# Designing an antibody Fv against a bacterial cold shock domain-containing protein

The target is a bacterial cold shock domain-containing protein: MPHPGRERGLVKWFDRRKHYGFIVRAGKPEIYVHRSAIQGQRLPRPGDLVEFSVEESARGPAAVEVSLIATGAEAAA

The starting Fv, numbered sequentially along each chain: VH: QVQLQQWGAGLLKPSETLSLTCGVYGESFSDQFFSWVRQPPGKRLEWIGEINDDGDTNYHPSLKSRVTISLDMSKNQFSLNLTSVTAADTAVYFCARTFDFDSDKDSPWGQGTLVTVSS VL: DIQMTQSPSFVSASVGDRVTITCRASQGIDRALAWYQQKPGKAPKLVIYAASKLQSGVPSRFSGSGSGTEFTLTISSLQPEDFATYYCQHHYDTGSFGQGTKLEIK

Here is the predicted structure of the unmutated complex.
């Protein structure tokens, strides 16, 4: 269960050279995430389960305060 | 705590290649980005480029044709090569960790190296 | 390349004053902005990251705000050790700096 005002999704991809990626949300459009919005030392990898808030950005809705809930390996198990 | 120390030759003639090395101490390179920044005397900071732990580089467009940033994971070092220098390349050069998006940590910059290009 | 423009270029202020420095990006950069403090002969020191987050060890009188193209750094009550040059830097795709704002004692 996500905290109040937060959403959860799976990292689709994250381009470490270009500093952005996208998160898949159930029943909603994919959401943009920039490196500057990511919490923790681990950069997102495909399949990671993350929790985030949504704010408007120049590119539409963006994930902010993005935190890792489980890596792709942990979620698959 | 991450500490950066840098070294390399500080006096060059025009057309030579600037070569600086930065050692990273105290933490691994995993999921981190490291950069080179320069500051001509009395002028603004100028970002040169960055490298991540996968070896991916990103350079300022104005310098891209002359810059190579390299990583040596076995030595925990990264380096700057800037070819064909001119007097316009005279500056203090800093290495730094530029991934600051989730940083409670000390500011991890190198001590700076004055590079002078003279004829 | 994304250009960063700071204003003012120069501030003369007294201890205890509230100081605001602004930074404008030539295109939207979301919250991918940092503020640095640099004293003469020293490397820059990170003050604010992700537009509004205070770096560890930095006094709470420093704050940052903004997103998109407009950003501010505020010092709520200026102290003697705060006189320095301040730079904004984006990390949206490259890492360009603003031209700096020199903050001097009046």
């Amino acid at each position: 269960m996500p905290h109040p005002g937060r959403e959860r999704g799976l990292v689709k991809w994250f381009d470490r050279r270009k500093h952005y990626g996208f998160i898949v949300r159930a029943g909603k459009p994919e959401i943009y995430v920039h490196r500057s919005a990511i919490q923790g030392q681990r950069l997102p990898r495909p399949g990671d389960l993350v929790e985030f808030s949504v704010e408007e950005s120049a590119r539409g809705p963006a994930a902010v305060e993005v935190s890792l809930i489980a890596t792709g390996a942990e979620a698959a198990a | 705590q991450v500490q950066l120390q840098q070294w390399g030759a500080g006096l060059l003639k025009p057309s030579e290649t600037l070569s600086l090395t930065c050692g990273v101490y105290g933490e691994s390179f995993s999921d981190q980005f490291f950069s080179w920044v320069r500051q001509p005397p009395g002028k603004r900071l100028e970002w040169i480029g960055e490298i991540n732990d996968d070896g991916d580089t990103n350079y300022h467009p104005s310098l891209k044709s002359r810059v190579t940033i390299s990583l040596d994971m076995s030595k925990n070092q990264f380096s700057l090569n800037l070819t064909s220098v001119t007097a316009a390349d005279t500056a203090v050069y800093f290495c730094a960790r530029t991934f600051d998006f989730d940083s409670d940590k000390d500011s991890p910059w190198g001590q700076g190296t004055l590079v002078t290009v003279s004829s | 390349d994304i250009q960063m423009t700071q204003s003012p270029s120069f501030v003369s202020a007294s201890v205890g004053d509230r100081v605001t420095i602004t930074c404008r990006a030539s295109q939207g950069i979301d919250r991918a902005l940092a503020w640095y403090q640099q004293k003469p002969g020293k490397a820059p020191k990170l003050v604010i990251y992700a537009a509004s987050k205070l770096q560890s060890g930095v006094p709470s009188r420093f704050s940052g705000s903004g997103s998109g193209t407009e950003f501010t750094l505020t010092i709520s009550s200026l102290q003697p050790e705060d006189f320095a040059t301040y730079y904004c830097q984006h990390h949206y795709d490259t890492g360009s700096f603003g031209q700096g704002t020199k903050l001097e004692i009046k």

All structures and binding effects here are computed predictions, not measurements.

## Step 1

Heavy-chain threonine 57 goes to isoleucine and lysine 105 to methionine. Thr57 hydrogen-bonds through its backbone to target Arg17, while Lys105 grazes target Gln41. Predicted affinity falls, and the starting design remains the baseline. No reliable pose emerges, leaving the cause open.

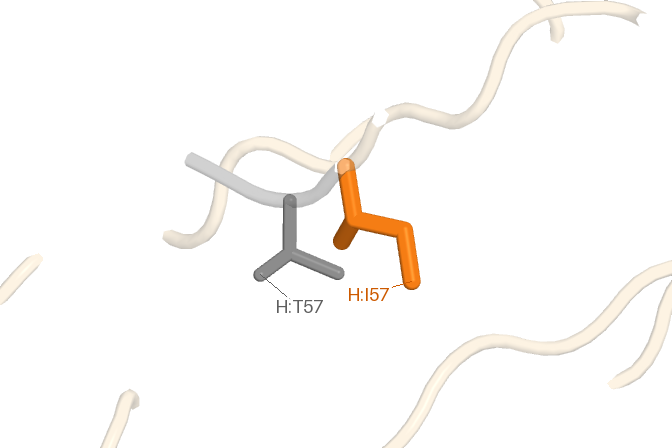
Heavy-chain threonine 57 to isoleucine, with the old side chain gray and the new orange; target residues, blue in these views, are too distant to appear here. Dashes in these pictures mark polar contacts in a single prediction; a bond that most other predictions lack is treated as absent in the text.

## Step 2

Light-chain glycine 28 goes to leucine and tyrosine 92 to phenylalanine. Gly28 brushes target Ala58; Tyr92 hydrogen-bonds to target Tyr32 and Arg59 and holds His34 by packing and a backbone bond.

Predicted affinity rises sharply, making this the baseline. Leu28 packs on target Ala58 and Arg59 and bonds to the latter through its backbone. Phe92 loses the hydroxyl's bonds but keeps His34 and leans on Arg59, which gains a salt bridge to light-chain Asp30. Arginine has a long nonpolar stem, and covering it may explain the gain, though neither mutation is isolated.

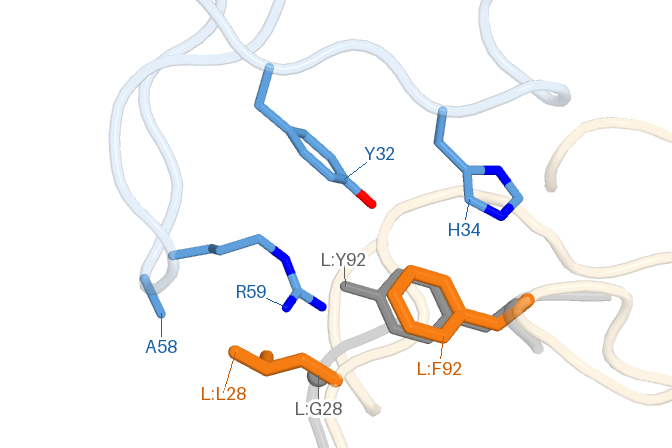
Light-chain glycine 28 to leucine and tyrosine 92 to phenylalanine, with target Tyr32, His34, Ala58 and Arg59.

## Step 3

Heavy-chain aspartate 31 becomes glutamate, and light-chain arginine 31 becomes lysine. The aspartate forms salt bridges with target Arg16 and Arg45, packs on Arg42 and Leu43, and bonds to the Leu43 backbone; the arginine pairs with target Glu55.

The pair is expected to hurt and is dropped. The salt bridges survive, but Glu31 loses the packing, suggesting that shape matters alongside charge.

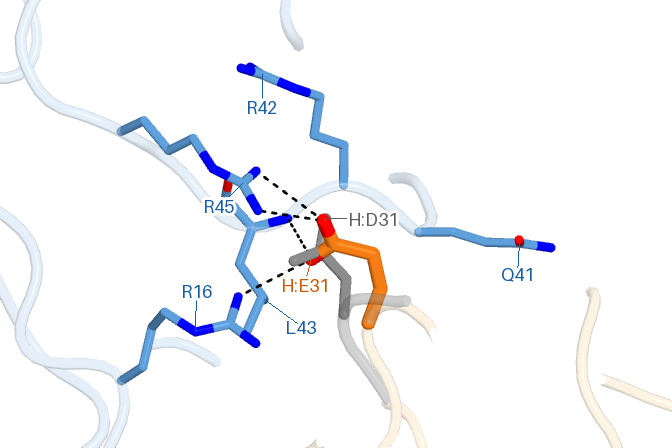
Heavy-chain aspartate 31 to glutamate, with target Arg16, Arg42, Leu43 and Arg45.

## Step 4

Heavy-chain phenylalanine 101, resting on target Arg35 and Ser36, changes to aspartate. Light-chain alanine 32, just reaching target His34 and Ser36, changes to phenylalanine.

This is predicted to be strongly deleterious, so the baseline stays. With no dependable pose, I can only suspect a poorly accommodated charge or a crowded ring.

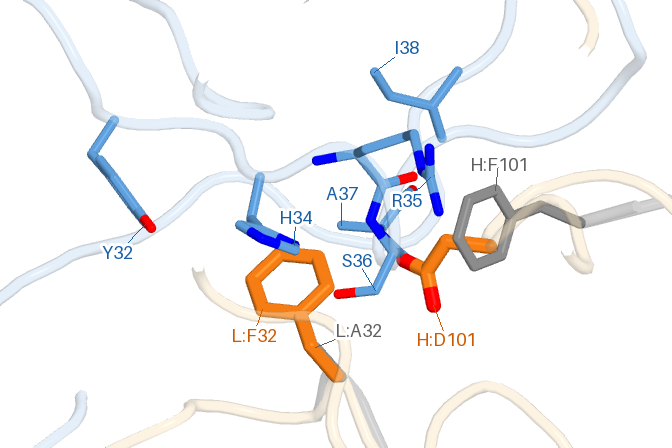
Heavy-chain phenylalanine 101 to aspartate and light-chain alanine 32 to phenylalanine, laid onto the earlier pose near target His34, Arg35 and Ser36.

## Step 5

In heavy-chain CDR-H3, aspartate 100 goes to proline and phenylalanine 101 to leucine. Asp100 has no lasting target contact, and Phe101 lies against target Arg35 and Ser36.

The combination is predicted to be beneficial and becomes the baseline. Leu101 packs on target Gln41 and Leu43, while heavy-chain Phe99 takes up Arg35. Pro100 makes no consistent contact, so any contribution is probably through loop shape or the removed charge.

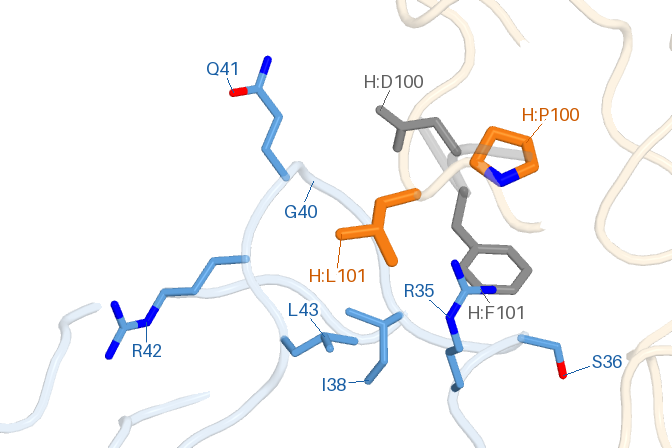
Heavy-chain aspartate 100 to proline and phenylalanine 101 to leucine, with target Arg35, Ser36, Gln41 and Leu43.

## Step 6

Heavy-chain asparagine 52, skimming target Arg16 and Arg17, becomes tyrosine, and proline 100, still without steady contact, becomes glutamine.

Predicted affinity falls steeply and both are discarded. Tyr52 reaches target Arg16, Arg35 and Leu43, but heavy-chain Asp31 loses Leu43 and Phe33 loses Arg16. The ring may displace better contacts than it makes, or the loop may miss its proline.

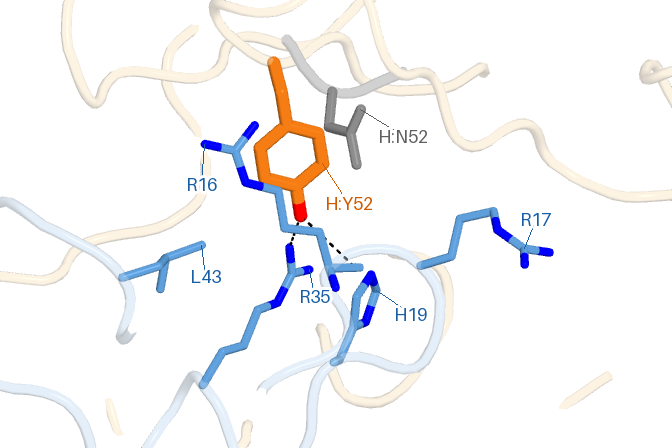
Heavy-chain asparagine 52 to tyrosine, with target Arg16, Arg17, Arg35 and Leu43.

## Step 7

Heavy-chain aspartate 31 goes to glycine and light-chain phenylalanine 92 to isoleucine. The first holds target Arg16, Arg45 and Leu43, the second target His34 and Arg59.

The pair is expected to hurt badly and is not kept. Ile92 retains His34 without Arg59, while Gly31 only grazes target Gln41. The missing salt bridges seem the likelier cause.

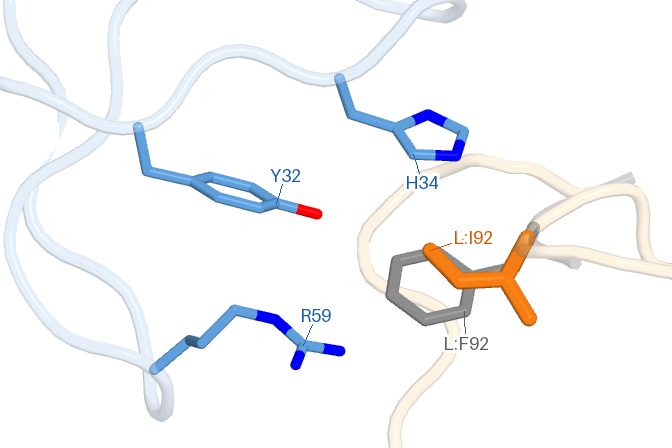
Light-chain phenylalanine 92 to isoleucine, with target Tyr32, His34 and Arg59.

## Step 8

Heavy-chain phenylalanine 33, covering target Arg16, His19, Arg35 and Leu43, changes to leucine. Light-chain alanine 32, at the edge of target His34 and Ser36, changes to valine.

Predicted affinity falls, leaving the baseline in place. Leu33 keeps only His19 and Arg35, whereas Val32 packs on both its neighbors and CDR-H3 gains contacts. With this mixture, the contacts give no clear explanation.

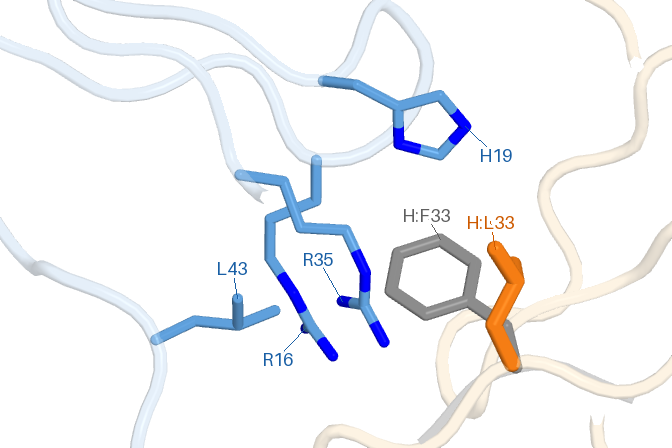
Heavy-chain phenylalanine 33 to leucine, with target Arg16, His19, Arg35 and Leu43.

## Step 9

Heavy-chain proline 100 goes to leucine and leucine 101 to glutamate; light-chain leucine 28 goes to aspartate and phenylalanine 92 to tyrosine. Pro100 has no stable partner, Leu101 touches target Gln41 and Leu43, and both light-chain residues touch target Arg59, with Phe92 also on His34.

The set is predicted to be highly deleterious and is dropped. No trustworthy pose results; putting acids at two packing positions is a plausible cause.

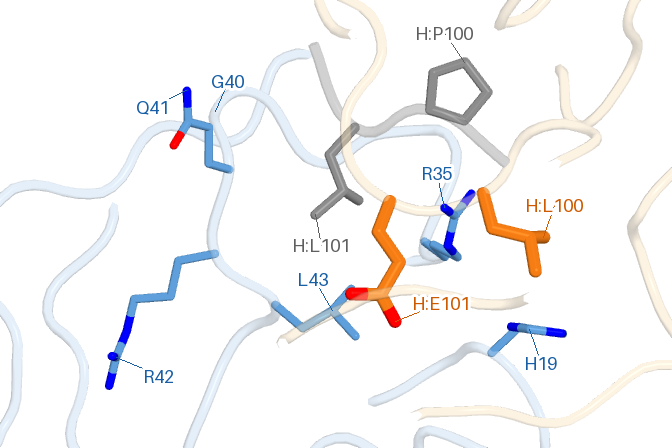
Heavy-chain proline 100 to leucine and leucine 101 to glutamate, laid onto the earlier pose near target Arg35, Gln41 and Leu43.

## Step 10

Heavy-chain leucine 101, on target Gln41 and Leu43, returns to phenylalanine, and light-chain phenylalanine 92, on target His34 and Arg59, goes to isoleucine.

The effect is predicted to be neutral, and the baseline stands. Phe101 finds no steady contact, and Ile92 keeps His34. Isoleucine thus looks tolerable, which points to heavy-chain Gly31 as the main problem in step 7.

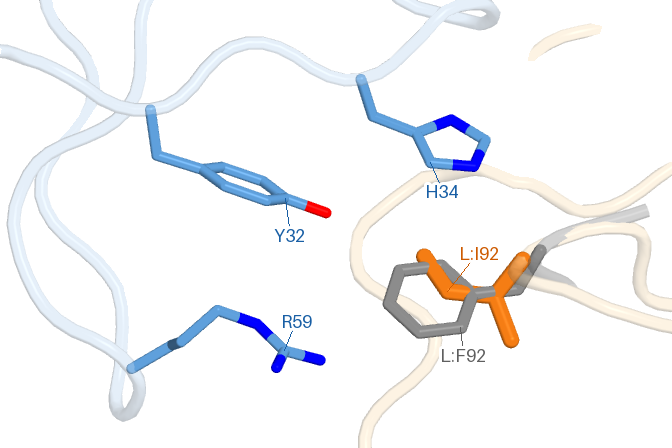
Light-chain phenylalanine 92 to isoleucine, beside target Tyr32, His34 and Arg59.

## Step 11

In the light chain, leucine 28 goes to serine, aspartate 30 to leucine, arginine 31 to aspartate and histidine 91 to asparagine. Leu28 and Asp30 engage target Arg59, Arg31 pairs with Glu55, and His91 lightly touches His19 and His34 through Ser36.

Predicted affinity drops sharply, and none is kept. The pose is uncertain, but an aspartate facing target Glu55 could turn attraction into repulsion.

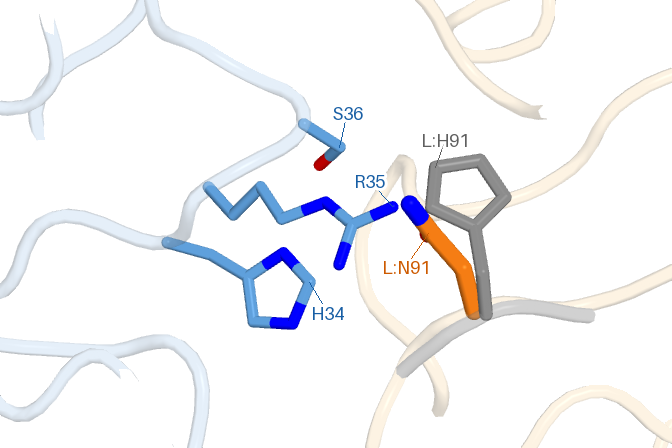
Light-chain histidine 91 to asparagine, with target His34, Arg35 and Ser36.

## Step 12

Heavy-chain phenylalanine 33 goes to valine, aspartate 54 to glutamate and leucine 101 to isoleucine, with light-chain aspartate 30 to histidine. On the target, Phe33 covers Arg16, His19, Arg35 and Leu43, Leu101 touches Gln41 and Leu43, and the aspartates pair with Arg16 and Arg59 respectively.

Together they are expected to help, and this becomes the baseline. Val33 keeps only His19 and Ile101 only Gln41, but Glu54 adds packing to its Arg16 bridge, and His30 settles on target Tyr32. The light chain loosens its hold on Arg59, while its Arg31 gains target Val64 and Glu65. These additions may outweigh the losses, though no single mutation can be credited.

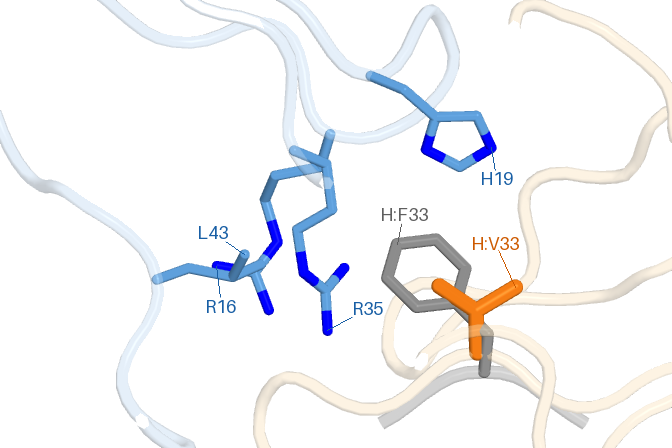
Heavy-chain phenylalanine 33 to valine, with target Arg16, His19, Arg35 and Leu43.

## Step 13

Heavy-chain asparagine 52, barely reaching target Arg16 and Arg17, becomes proline. Light-chain leucine 28, against target Ser57 and Arg59, becomes asparagine.

A large fall in predicted affinity leaves the baseline unchanged. There is no convincing pose; proline may distort CDR-H2, or asparagine may forfeit nonpolar packing.

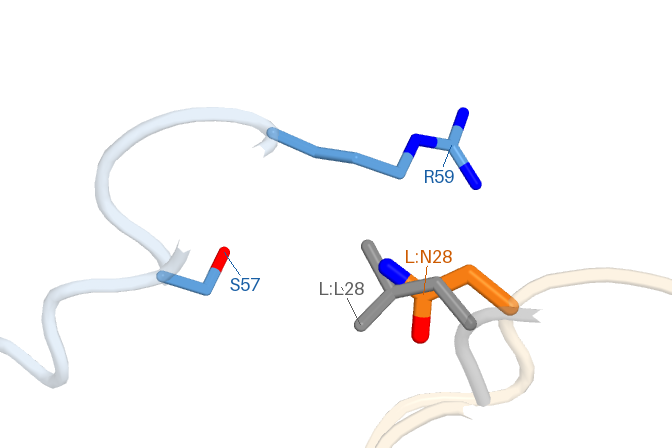
Light-chain leucine 28 to asparagine, with target Ser57 and Arg59.

## Step 14

Heavy-chain threonine 57 changes to glutamate and light-chain arginine 31 to tyrosine. Thr57 brushes target Arg17, while Arg31 bridges target Glu55 and Glu65 and packs on Val64.

This is expected to hurt considerably and is set aside. The pose is unresolved, but tyrosine cannot supply the charge those glutamates probably favor.

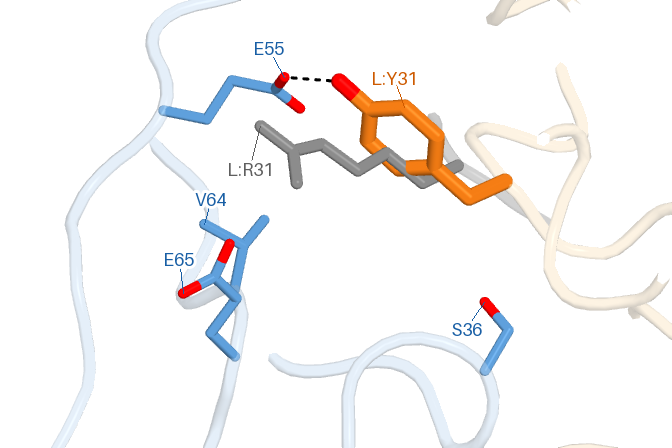
Light-chain arginine 31 to tyrosine, with target Glu55, Val64 and Glu65.

## Step 15

Heavy-chain aspartate 31 goes to glycine, aspartate 56 to glutamate and threonine 98 to glutamate, with light-chain leucine 28 to glycine. Asp31 grips target Arg16, Arg42, Leu43 and Arg45, Asp56 touches Arg17, Thr98 has no steady partner, and Leu28 lies on Ser57 and Arg59.

Predicted affinity falls a long way, so the baseline holds. Gly31 and Glu56 only skim the target, Glu98 stays unengaged, and Gly28 has just a backbone bond to Arg59. Light-chain Arg31 also loses Val64 and Glu65, so both chains probably contribute.

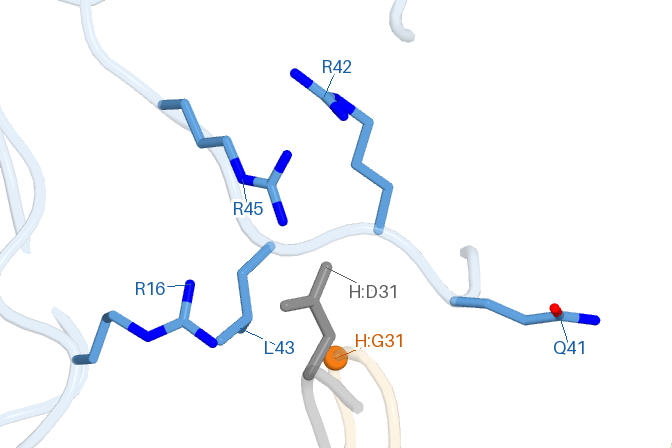
Heavy-chain aspartate 31 to glycine, with target Arg16, Arg42, Leu43 and Arg45.

## Step 16

Heavy-chain glutamate 54, paired with target Arg16, reverts to aspartate. Light-chain phenylalanine 92, on target Tyr32 and His34, goes to glycine.

The pair is predicted to be strongly deleterious and is dropped. Asp54 keeps the bridge without the packing, while Gly92 loses both partners. Since aspartate served in earlier baselines, I suspect mainly the missing side chain at 92.

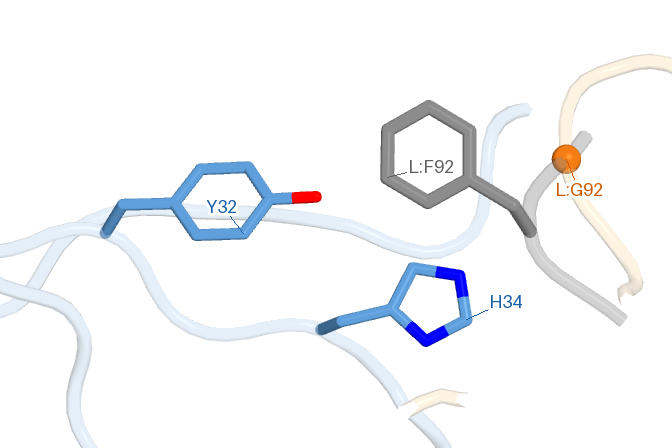
Light-chain phenylalanine 92 to glycine, with target Tyr32 and His34.

## Step 17

Heavy-chain aspartate 102, without a consistent target contact, becomes tyrosine. Light-chain alanine 32, grazing target His34 and Ser36, becomes aspartate.

Predicted affinity falls heavily, and neither is retained. No credible pose emerges, though light-chain position 32 may simply lack room for anything larger than alanine.

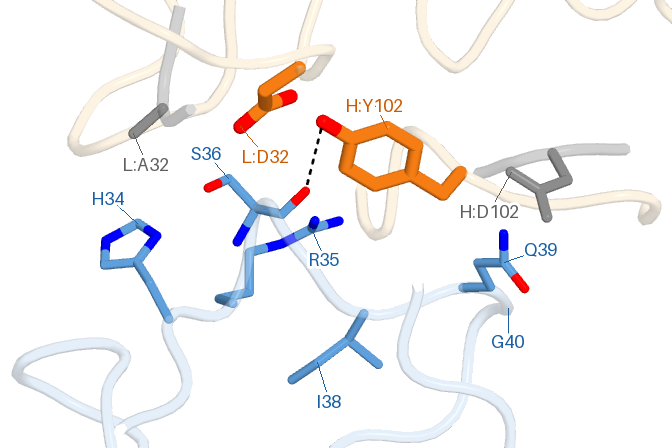
Heavy-chain aspartate 102 to tyrosine and light-chain alanine 32 to aspartate, near target His34, Arg35, Ser36 and Gln39.

## Step 18

Heavy-chain aspartate 31 goes to asparagine and aspartate 102 to glutamate. Asp31 bridges target Arg16 and Arg45 and touches Arg42 and Leu43; Asp102 has no steady partner.

This is expected to hurt, and the baseline stays. Asn31 hydrogen-bonds to target Arg16 and Arg35 and packs on Leu43, but forms no salt bridge. With Glu102 also unengaged, the lost charge is the likely reason.

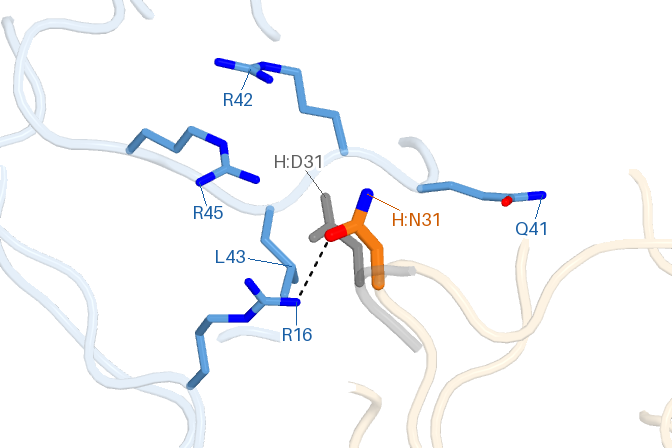
Heavy-chain aspartate 31 to asparagine, with target Arg16, Leu43 and Arg45.

## What this target wants

The best design comes from step 12, with a confidently modelled interface and predicted affinity far above the start: VH: QVQLQQWGAGLLKPSETLSLTCGVYGESFSDQVFSWVRQPPGKRLEWIGEINDEGDTNYHPSLKSRVTISLDMSKNQFSLNLTSVTAADTAVYFCARTFPIDSDKDSPWGQGTLVTVSS VL: DIQMTQSPSFVSASVGDRVTITCRASQLIHRALAWYQQKPGKAPKLVIYAASKLQSGVPSRFSGSGSGTEFTLTISSLQPEDFATYYCQHHFDTGSFGQGTKLEIK

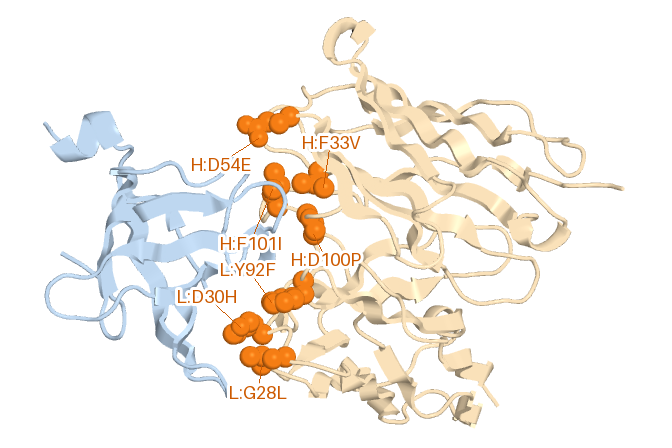
The final complex, target pale blue and binder pale orange, with side chains that differ from the start as orange spheres.

The predictions favor acids facing target Arg16 and Arg45: heavy-chain Asp31 above all, supported by Asp53 and Glu54. Target Glu55 and Glu65 call for the opposite charge, supplied by light-chain Arg31.

Elsewhere they favor packing: light-chain Leu28 against target Ser57 and Arg59, a substantial hydrophobic residue at light-chain 92 against His34, and light-chain His30 against Tyr32. Heavy-chain Phe99 covers target His19, Arg35 and Ser36, and heavy-chain 101 accepts several nonpolar side chains.

The predictions argue against replacing either chain's residue 31, enlarging light-chain Ala32, stripping light-chain 92 to glycine, or putting acids at heavy-chain 101 or polar residues at light-chain 28. Because every step combines mutations, these preferences remain inferences.